# Shaping a minibinder against copper resistance protein NlpE

The target was the copper resistance protein NlpE from Chitinophaga, and the binder was a helical minibinder of 69 residues.

Target sequence: MKLYFAAAALLTMLSCQESANKTAESTEKDSSTAPATAPVAAGPQCFTRISGKDTSYLQFETTNEAISGQLEYRLFEKDKNQGTITGTIANNILEAQYSFMSEGVTSVRPVVFKLENNQAFEAIPSSINDQGIPVFEKDAAKLKFEETPFVKGDCK

Starting binder: NKEREIIELIEQIAENATPKLKNQLFLLLRDDPENRKFFRRELKERGLQEEFRKKFRKVLPSVFRRYFQ

Structure prediction before any mutation:
């Protein structure tokens, strides 16, 4: 029985497979697709919270889902915390790492905000973990928020 | 009832502030204004307000730090 015509078919398959592989990788168009659904970010967004004699300031810029900015807490006659935030925003939830200085010491902790109607509501942690870091509820529907929002206004 | 537990936590945290003790105190204060009022009063009577603010400085949102005033 002649198996040699099967060898010729293998050569044909080899040629086809090389060309097909090249064609199949045209999906690079999908990988180069920008997140076209997100609007282009305007300049920085700035929010101020006044609660009694305490003042806090939130400023950030958004590029697609990425955010970067600043966060400051000025507690009356007490601590001032100020530093930078980096993180993401999706479904009106801003989640960021806050790198800040307090009394000459640099620390990092997560912060979460809900953006709604030109307001930013700071989320309340659900617990403190065994490293002393606040932990937030992962299900956004279960998050609790401070009642007094940061309100959008002019940048300082 | 919660007052005794709060007092015990104040004393334990002043002696050795572990994350576990901080979490126990946080949970008692988070959702209960009467516990916060009692805690602030007790902390002031003991002169521990500044010590506790320092022990918690890296952990929490501005609302919780006000509990030490």
């Amino acid at each position: 029985m002649k198996l040699y015509f099967a060898a010729a078919a293998l050569l044909t398959m080899l040629s086809c497979q090389e060309s097909a592989n090249k064609t199949a990788e045209s999906t690079e168009k999908d990988s180069s697709t920008a997140p076209a659904t997100a609007p282009v970010a305007a300049g920085p967004q700035c929010f101020t919270r006044i609660s009694g004699k305490d003042t806090s300031y939130l400023q950030f810029e958004t590029t697609n889902e990425a955010i970067s900015g600043q966060l400051e807490y000025r507690l009356f006659e007490k601590d001032k915390n100020q530093g930078t935030i980096t993180g993401t925003i999706a479904n009106n939830i801003l989640e960021a790492q806050y790198s800040f200085m307090s009394e000459g010491v640099t620390s990092v902790r997560p912060v979460v905000f809900k953006l709604e109607n030109n307001q930013a509501f700071e989320a309340i942690p659900s617990s403190i973990n065994d490293q002393g870091i606040p932990v937030f509820e992962k299900d956004a529907a279960k998050l609790k928020f401070e009642e007094t929002p940061f309100v959008k206004g002019d940048c300082k | 009832n919660k007052e005794r537990e709060i007092i015990e936590l104040i004393e334990q945290i002043a002696e050795n502030a572990t994350p576990k003790l901080k979490n126990q105190l946080f949970l008692l204060l988070r959702d209960d204004p009467e516990n916060r009022k009692f805690f602030r009063r007790e902390l002031k009577e003991r002169g521990l307000q500044e010590e506790f603010r320092k022990k918690f400085r890296k952990v929490l949102p501005s609302v919780f730090r006000r509990y030490f005033q």

The site centred on the target's stretch from Ile124 to Gly132, which offered nonpolar side chains and accessible backbone. The binder's second helix lay along it, and binder Asn23, Phe26, Val59 and Leu60 gathered around target Ile128.

All structures and binding outcomes here were computed, with no experiment behind them. Each design was compared with the working design, the best up to that point, and only improvements were carried forward.

## The loop between helices 4 and 5 and its surroundings

Under Arg53→Asn + Val63→Leu, predicted affinity went up. Val63 had only grazed target Glu146, whereas the longer leucine rested against target Ile124, Pro125 and Glu146. Asn53 ended a close approach to the like charge of target Lys78, and binder Arg65 gained a salt bridge to target Asp54. Either replacement could have helped, and both entered the working design.

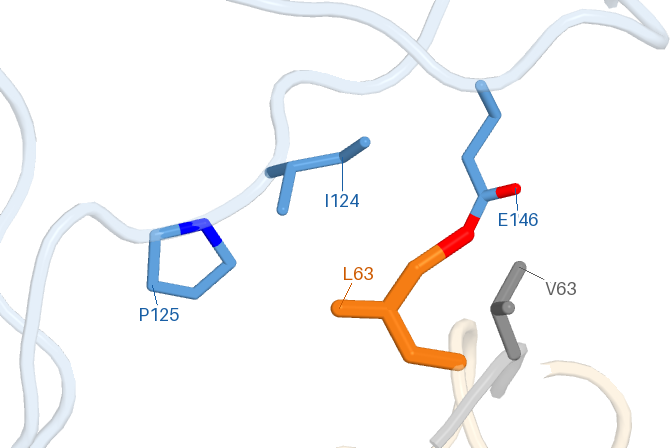
Val63→Leu, with the old side chain in gray, the new in orange, and target Ile124, Pro125 and Glu146 in blue. The close-ups each come from a single predicted structure, whose polar contacts are dashed; a bond that most other predictions lack is treated as absent in the text.

The Leu27→Ser + Leu63→Pro + Arg65→Gln replacements sharply reduced modelled affinity. Position 27 let go of target Ser127, proline retained only target Pro125, and neutral Gln65 lay against target Leu75 without the bridge to Asp54. Losses of packing and charge pairing probably added up.

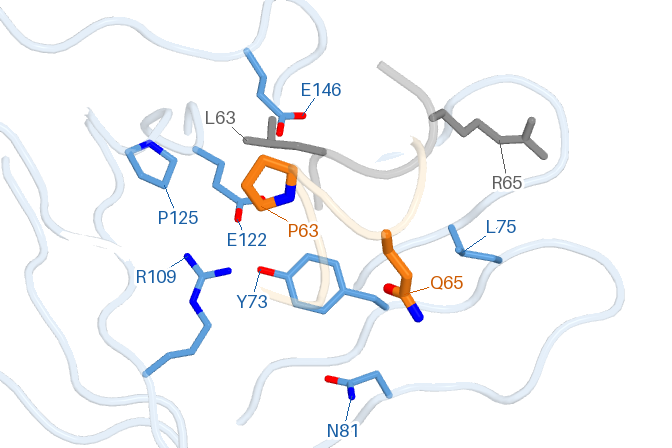
Leu63→Pro + Arg65→Gln among target residues including Leu75, Pro125 and Glu146.

Next came Phe26→Tyr + Asn53→Arg + Ser62→Gly, which improved predicted binding. Tyrosine kept the ring's contacts with target Pro125, Ser127 and Ile128 and added a hydrogen bond to the Pro125 backbone. Gly62 traded serine's contacts with target Tyr73 and Glu122 for a backbone hydrogen bond to target Arg49, while the restored Arg53 only brushed target Lys78. All three were kept, with the credit unresolved.

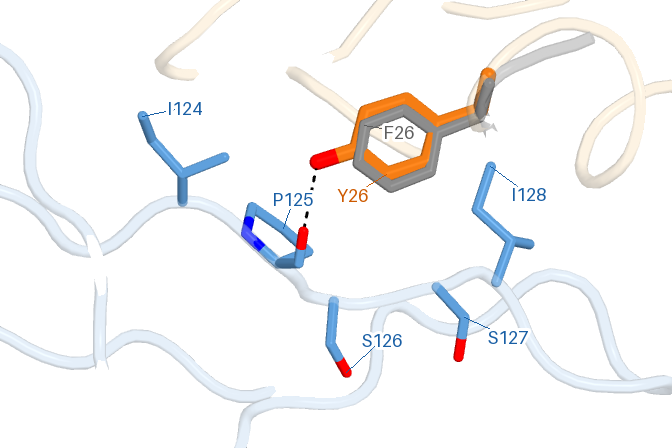
Phe26→Tyr beside target Ile124 through Ile128.

Binding-wise, the Glu34→Ala + Leu60→Thr design was predicted to be impaired. Position 34 made no lasting contact either way. Leu60 had skimmed target Pro125, and threonine settled against target Pro134, so the contacts did not explain the decline.

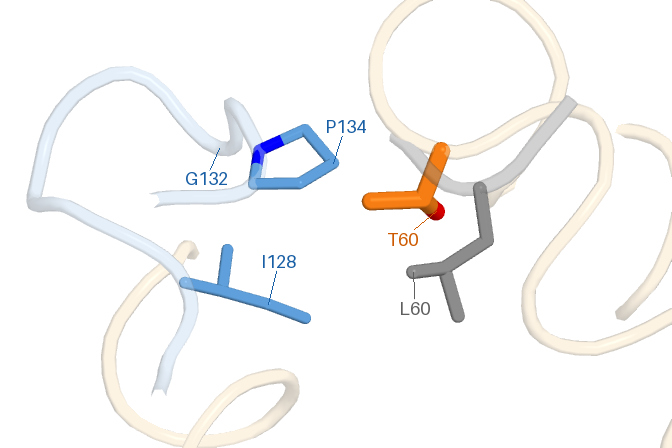
Leu60→Thr near target Ile128, Gly132 and Pro134, with the old binder overlaid on the new pose.

## Around target Ile128 and Pro125

Against the target, Lys22→Met made for a better binder in the model and joined the working design. Both side chains only grazed target Ile128. Removing a charge beside that nonpolar residue may have helped, but the contacts showed no clear cause.

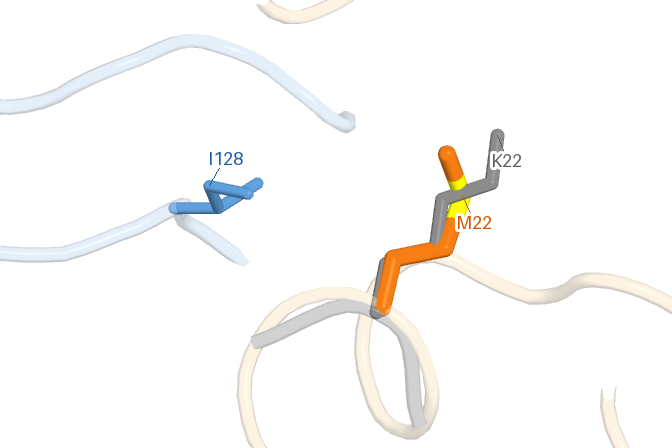
Lys22→Met beside target Ile128.

Under Gln24→Arg + Gln49→Glu + Leu60→Thr, computed affinity went down. Positions 24 and 49 had no stable partner on the target, while position 60 moved from target Pro134 to Ile128 and Gly132. Binder Arg57 gained a salt bridge to target Glu103, but binder Arg65 lost its bridge to target Asp54.

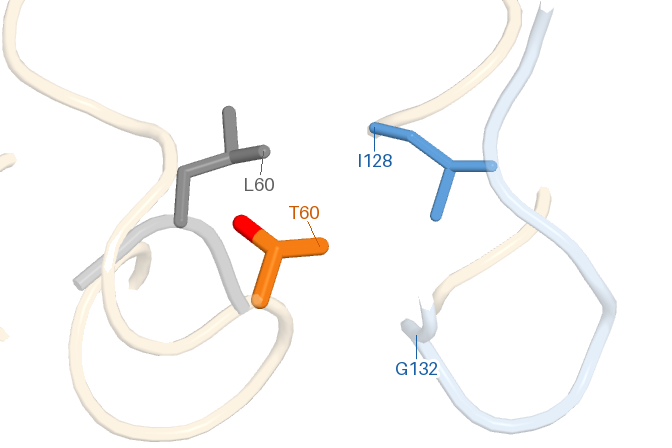
Leu60→Thr near target Ile128 and Gly132, with the old binder overlaid on the new pose.

The Leu63→Val + Arg66→Val replacements were roughly neutral for predicted affinity. Val63 held target Pro125 and Glu146 but lost Glu122. Salt bridges from binder Arg66 to target Glu146 and from binder Arg65 to target Asp54 also disappeared, suggesting that neither was essential.

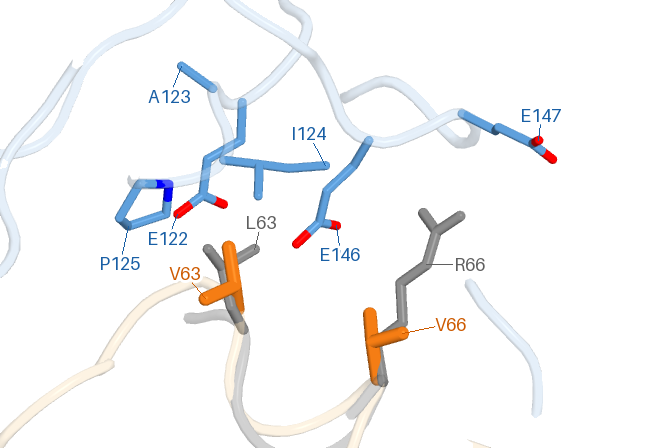
Leu63→Val + Arg66→Val near target Glu122, Pro125 and Glu146.

Then came Ala17→Pro + Arg30→Lys + Phe56→Asp, which greatly worsened modelled binding. Arg30 had leaned on target Ile124 and hydrogen-bonded to the Ser126 backbone; lysine instead sat near the like charge of target Lys144. The pose shifted, and binder Val59 left target Ile128. Positions 17 and 56 made no lasting target contact, but proline or a new charge there may have disturbed the binder's fold.

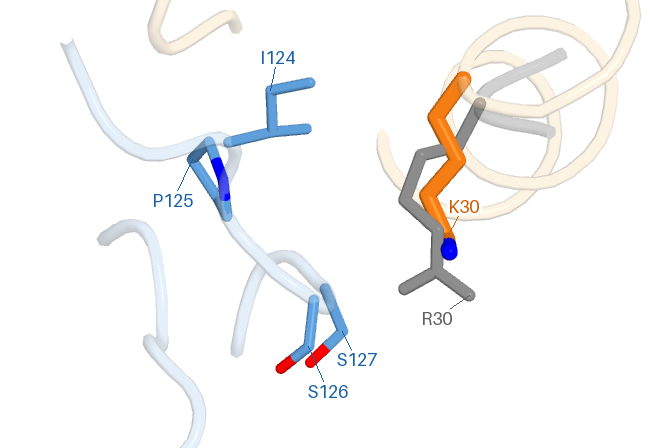
Arg30→Lys beside target Ile124 through Ser127.

In predicted binding, the Ile7→Ala + Ala17→Pro + Leu60→Thr design was impaired. Positions 7 and 17 stayed out of the interface. Thr60 gave up leucine's contact with target Pro134 and only brushed target Arg109, while binder Arg65 approached target Arg49, a possible repulsion.

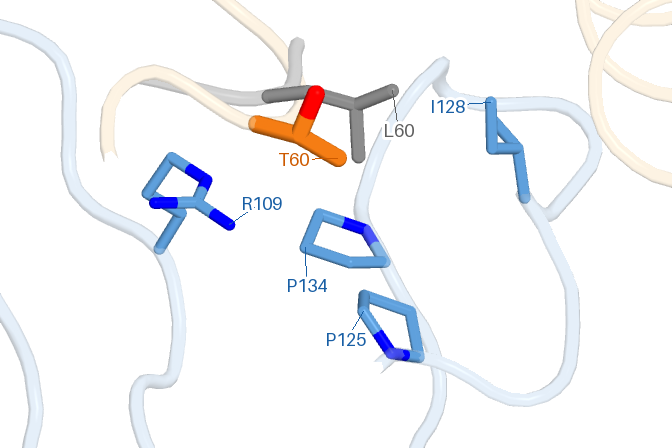
Leu60→Thr with target Arg109, Pro125, Ile128 and Pro134.

Against the target, Pro19→Tyr + Leu63→Asn + Arg66→Tyr made for an essentially unchanged binder in the prediction. Tyr19 added target Gln131 to its neighbours, and Tyr66 exchanged the bridge to target Glu146 for contact with Ile124. Asn63 stayed on target Pro125 and hydrogen-bonded to Glu146 and the Ala123 backbone, so polar bonds may have compensated for lost packing.

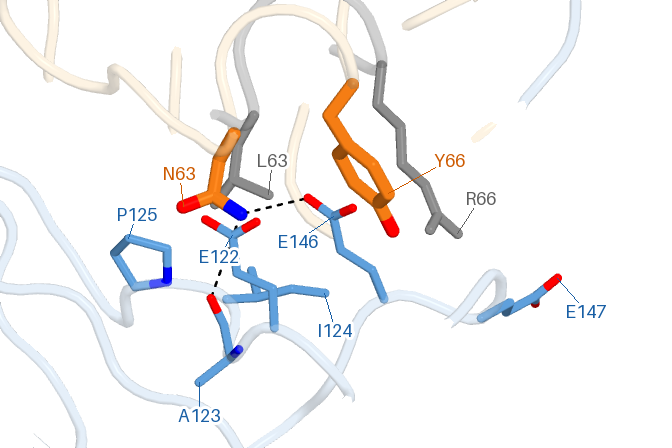
Leu63→Asn + Arg66→Tyr near target Ala123, Ile124, Pro125 and Glu146.

## The binder loop facing target Tyr73 and Pro134

Under Asn23→Gln + Val59→Ala + Gly62→Ser, expected affinity fell steeply. Gln23 preserved the hydrogen bond to the backbone of target Ile128, but the short Ala59 no longer reached that residue. Ser62 engaged target Tyr73 and Glu122, while binder Pro61 came off target Tyr98 and Phe100. The lost nonpolar contacts plausibly outweighed the gains.

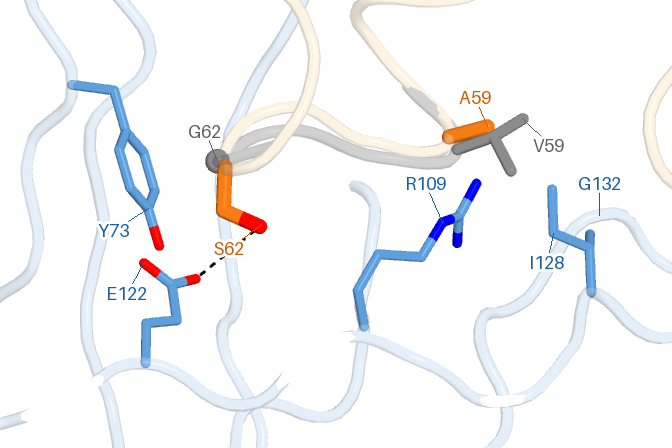
Gly62→Ser + Val59→Ala near target Tyr73, Glu122 and Ile128.

The Ile7→Ala + Leu60→Thr replacements reduced predicted affinity, although threonine kept leucine's contact with target Pro134. Every design containing Thr60 had declined, suggesting a preference for the larger, nonpolar leucine, but that replacement was never tested alone.

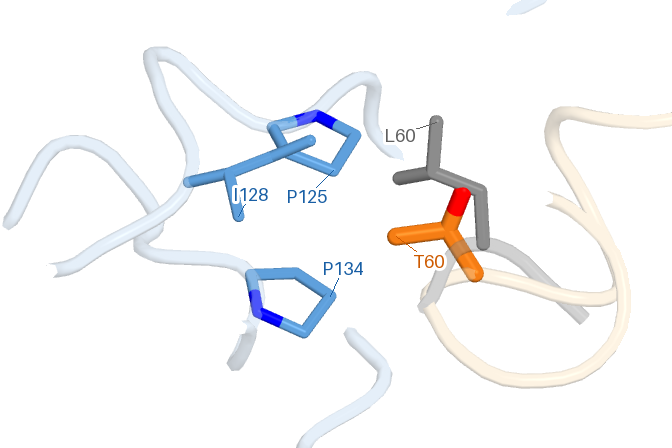
Leu60→Thr with target Pro125, Ile128 and Pro134.

Next was Gly62→Tyr, which worsened computed binding. Glycine had only lightly touched the target, whereas tyrosine pressed against target Tyr73, Val111 and Glu122 and hydrogen-bonded to the Pro110 backbone. However, binder Pro61 lost target Tyr98, and binder Arg66 no longer rested on target Glu146. Bulk here apparently unseated neighbouring residues.

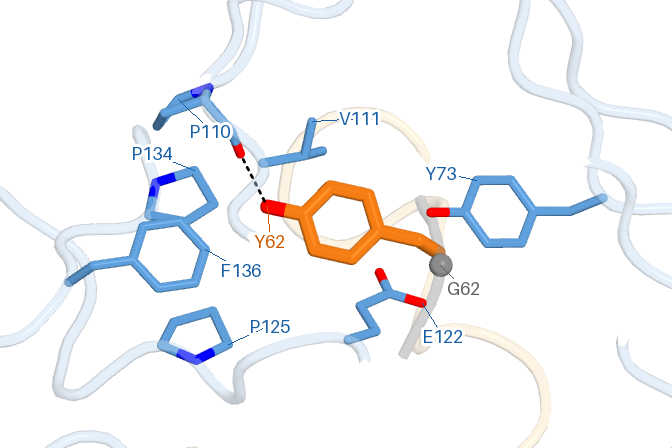
Gly62→Tyr among target residues including Tyr73, Pro110, Val111 and Glu122.

## Helices 1 and 2

Binding-wise, Met22→Phe + Tyr26→Phe + Val59→Ala was impaired in the model. Phe22 made fuller contact with target Ile128, but Ala59 withdrew from it. Phe26, lacking the hydroxyl, lost the hydrogen bond to target Pro125. Either loss could have contributed.

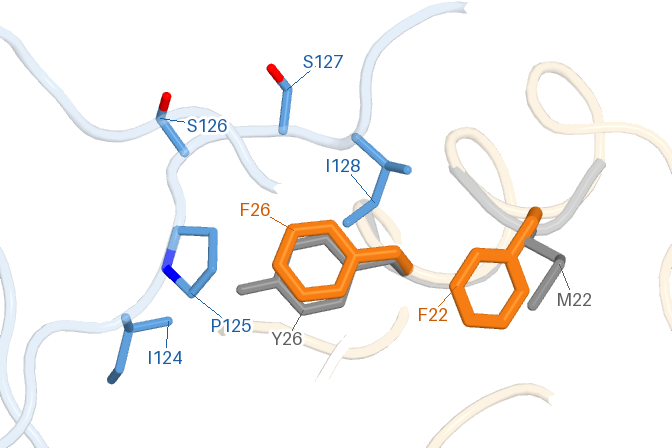
Tyr26→Phe + Met22→Phe beside target Ile124 through Ile128.

Against the target, Lys2→Glu made for a binder of about the same predicted strength. Neither side chain had a lasting target contact, which probably explained why reversing the charge mattered so little.

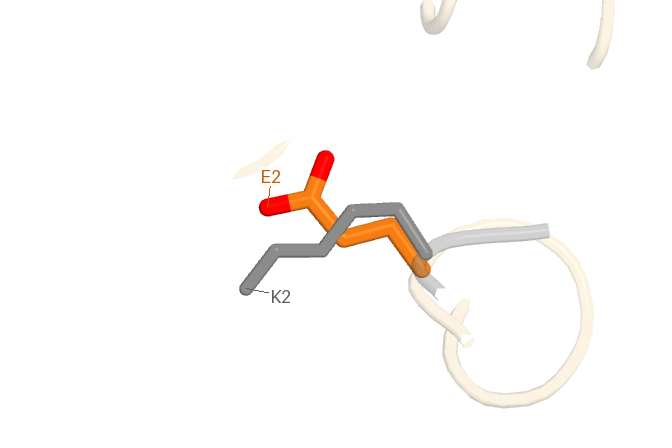
Lys2→Glu, with no target residue near enough to draw.

Under Tyr26→Phe + Gly62→Ser + Leu63→Val, modelled affinity went down. These returns to starting residues removed position 26's hydrogen bond and loosened position 63 from target Glu122, Pro125 and Glu146. Ser62 regained its hydrogen bond to target Glu122, apparently without making up the difference.

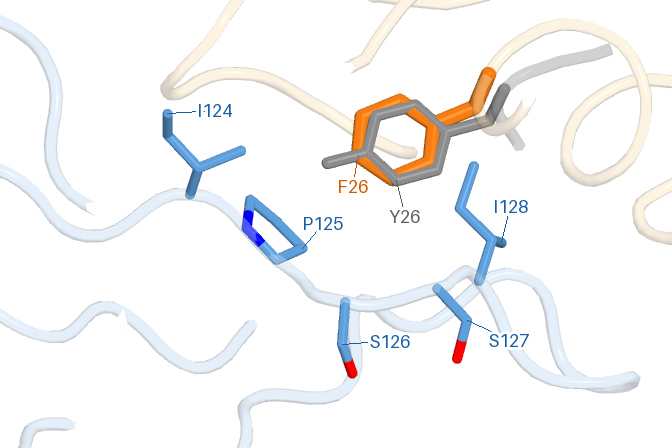
Tyr26→Phe beside target Ile124 through Ile128.

The Tyr26→Phe + Arg30→His + Gly62→Ser replacements greatly reduced predicted affinity. The shorter His30 only skimmed target Ile124 and Pro125, and Ser62 again met target Tyr73 and Glu122. Neither position 26 nor 30 now hydrogen-bonded to the target backbone, which may have compounded a cost from Ser62.

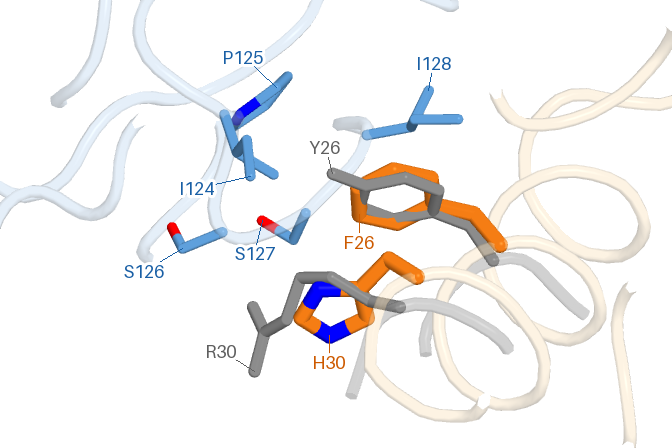
Tyr26→Phe + Arg30→His beside target Ile124 through Ile128.

Then came Tyr26→Phe + Arg30→Lys + Phe56→Tyr, which left computed binding about the same. The same backbone hydrogen bonds were absent, but Lys30 stayed against target Ser126 and Tyr56 newly brushed target Ile128. Those bonds were thus dispensable in this combination, which retained Gly62, and Lys30 alone was unlikely to explain the earlier steep decline that involved it.

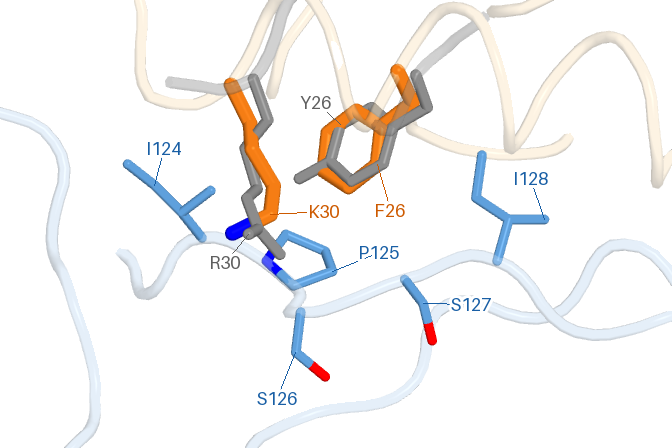
Tyr26→Phe + Arg30→Lys beside target Ile124 through Ile128.

## The whole interface

The best design was the one completed by Lys22→Met, which also carried Phe26→Tyr + Ser62→Gly + Val63→Leu. It was predicted to bind far better than the start, with a confidently modelled interface.

Final binder: NKEREIIELIEQIAENATPKLMNQLYLLLRDDPENRKFFRRELKERGLQEEFRKKFRKVLPGLFRRYFQ

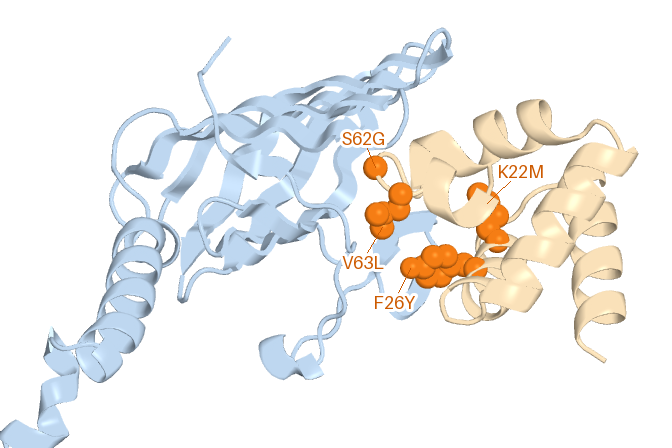
The final complex, with the target pale blue, the binder pale orange and side chains that differ from the start as orange spheres.

The predictions favored a binder that covered target Pro125, Ile128 and Pro134 with largely nonpolar surface: an aromatic ring at 26, valine at 59 and leucines at 60 and 63. Position 63 also tolerated valine or asparagine in some combinations. Methionine was preferred to lysine at 22, the only gain isolated to one replacement. Glycine was favored at 62, perhaps because it let binder Pro61 settle on target Tyr98 and Phe100.

Around this core, binder Asn23, Tyr26 and Arg30 hydrogen-bonded to the target backbone, though Phe26 and Lys30 were tolerated alongside Tyr56. Complementary charges completed the modelled interface: binder Asp31 met target Lys144, and basic binder residues at 53, 57, 58, 65 and 66 met target Asp79, Glu103, Asp54 and Glu146.

The predictions disfavored a bulky tyrosine at binder position 62. They also disfavored designs carrying Ser62, Thr60 or Ala59 and, on thinner evidence, Pro63, His30 or Asp56, all tested only in combination.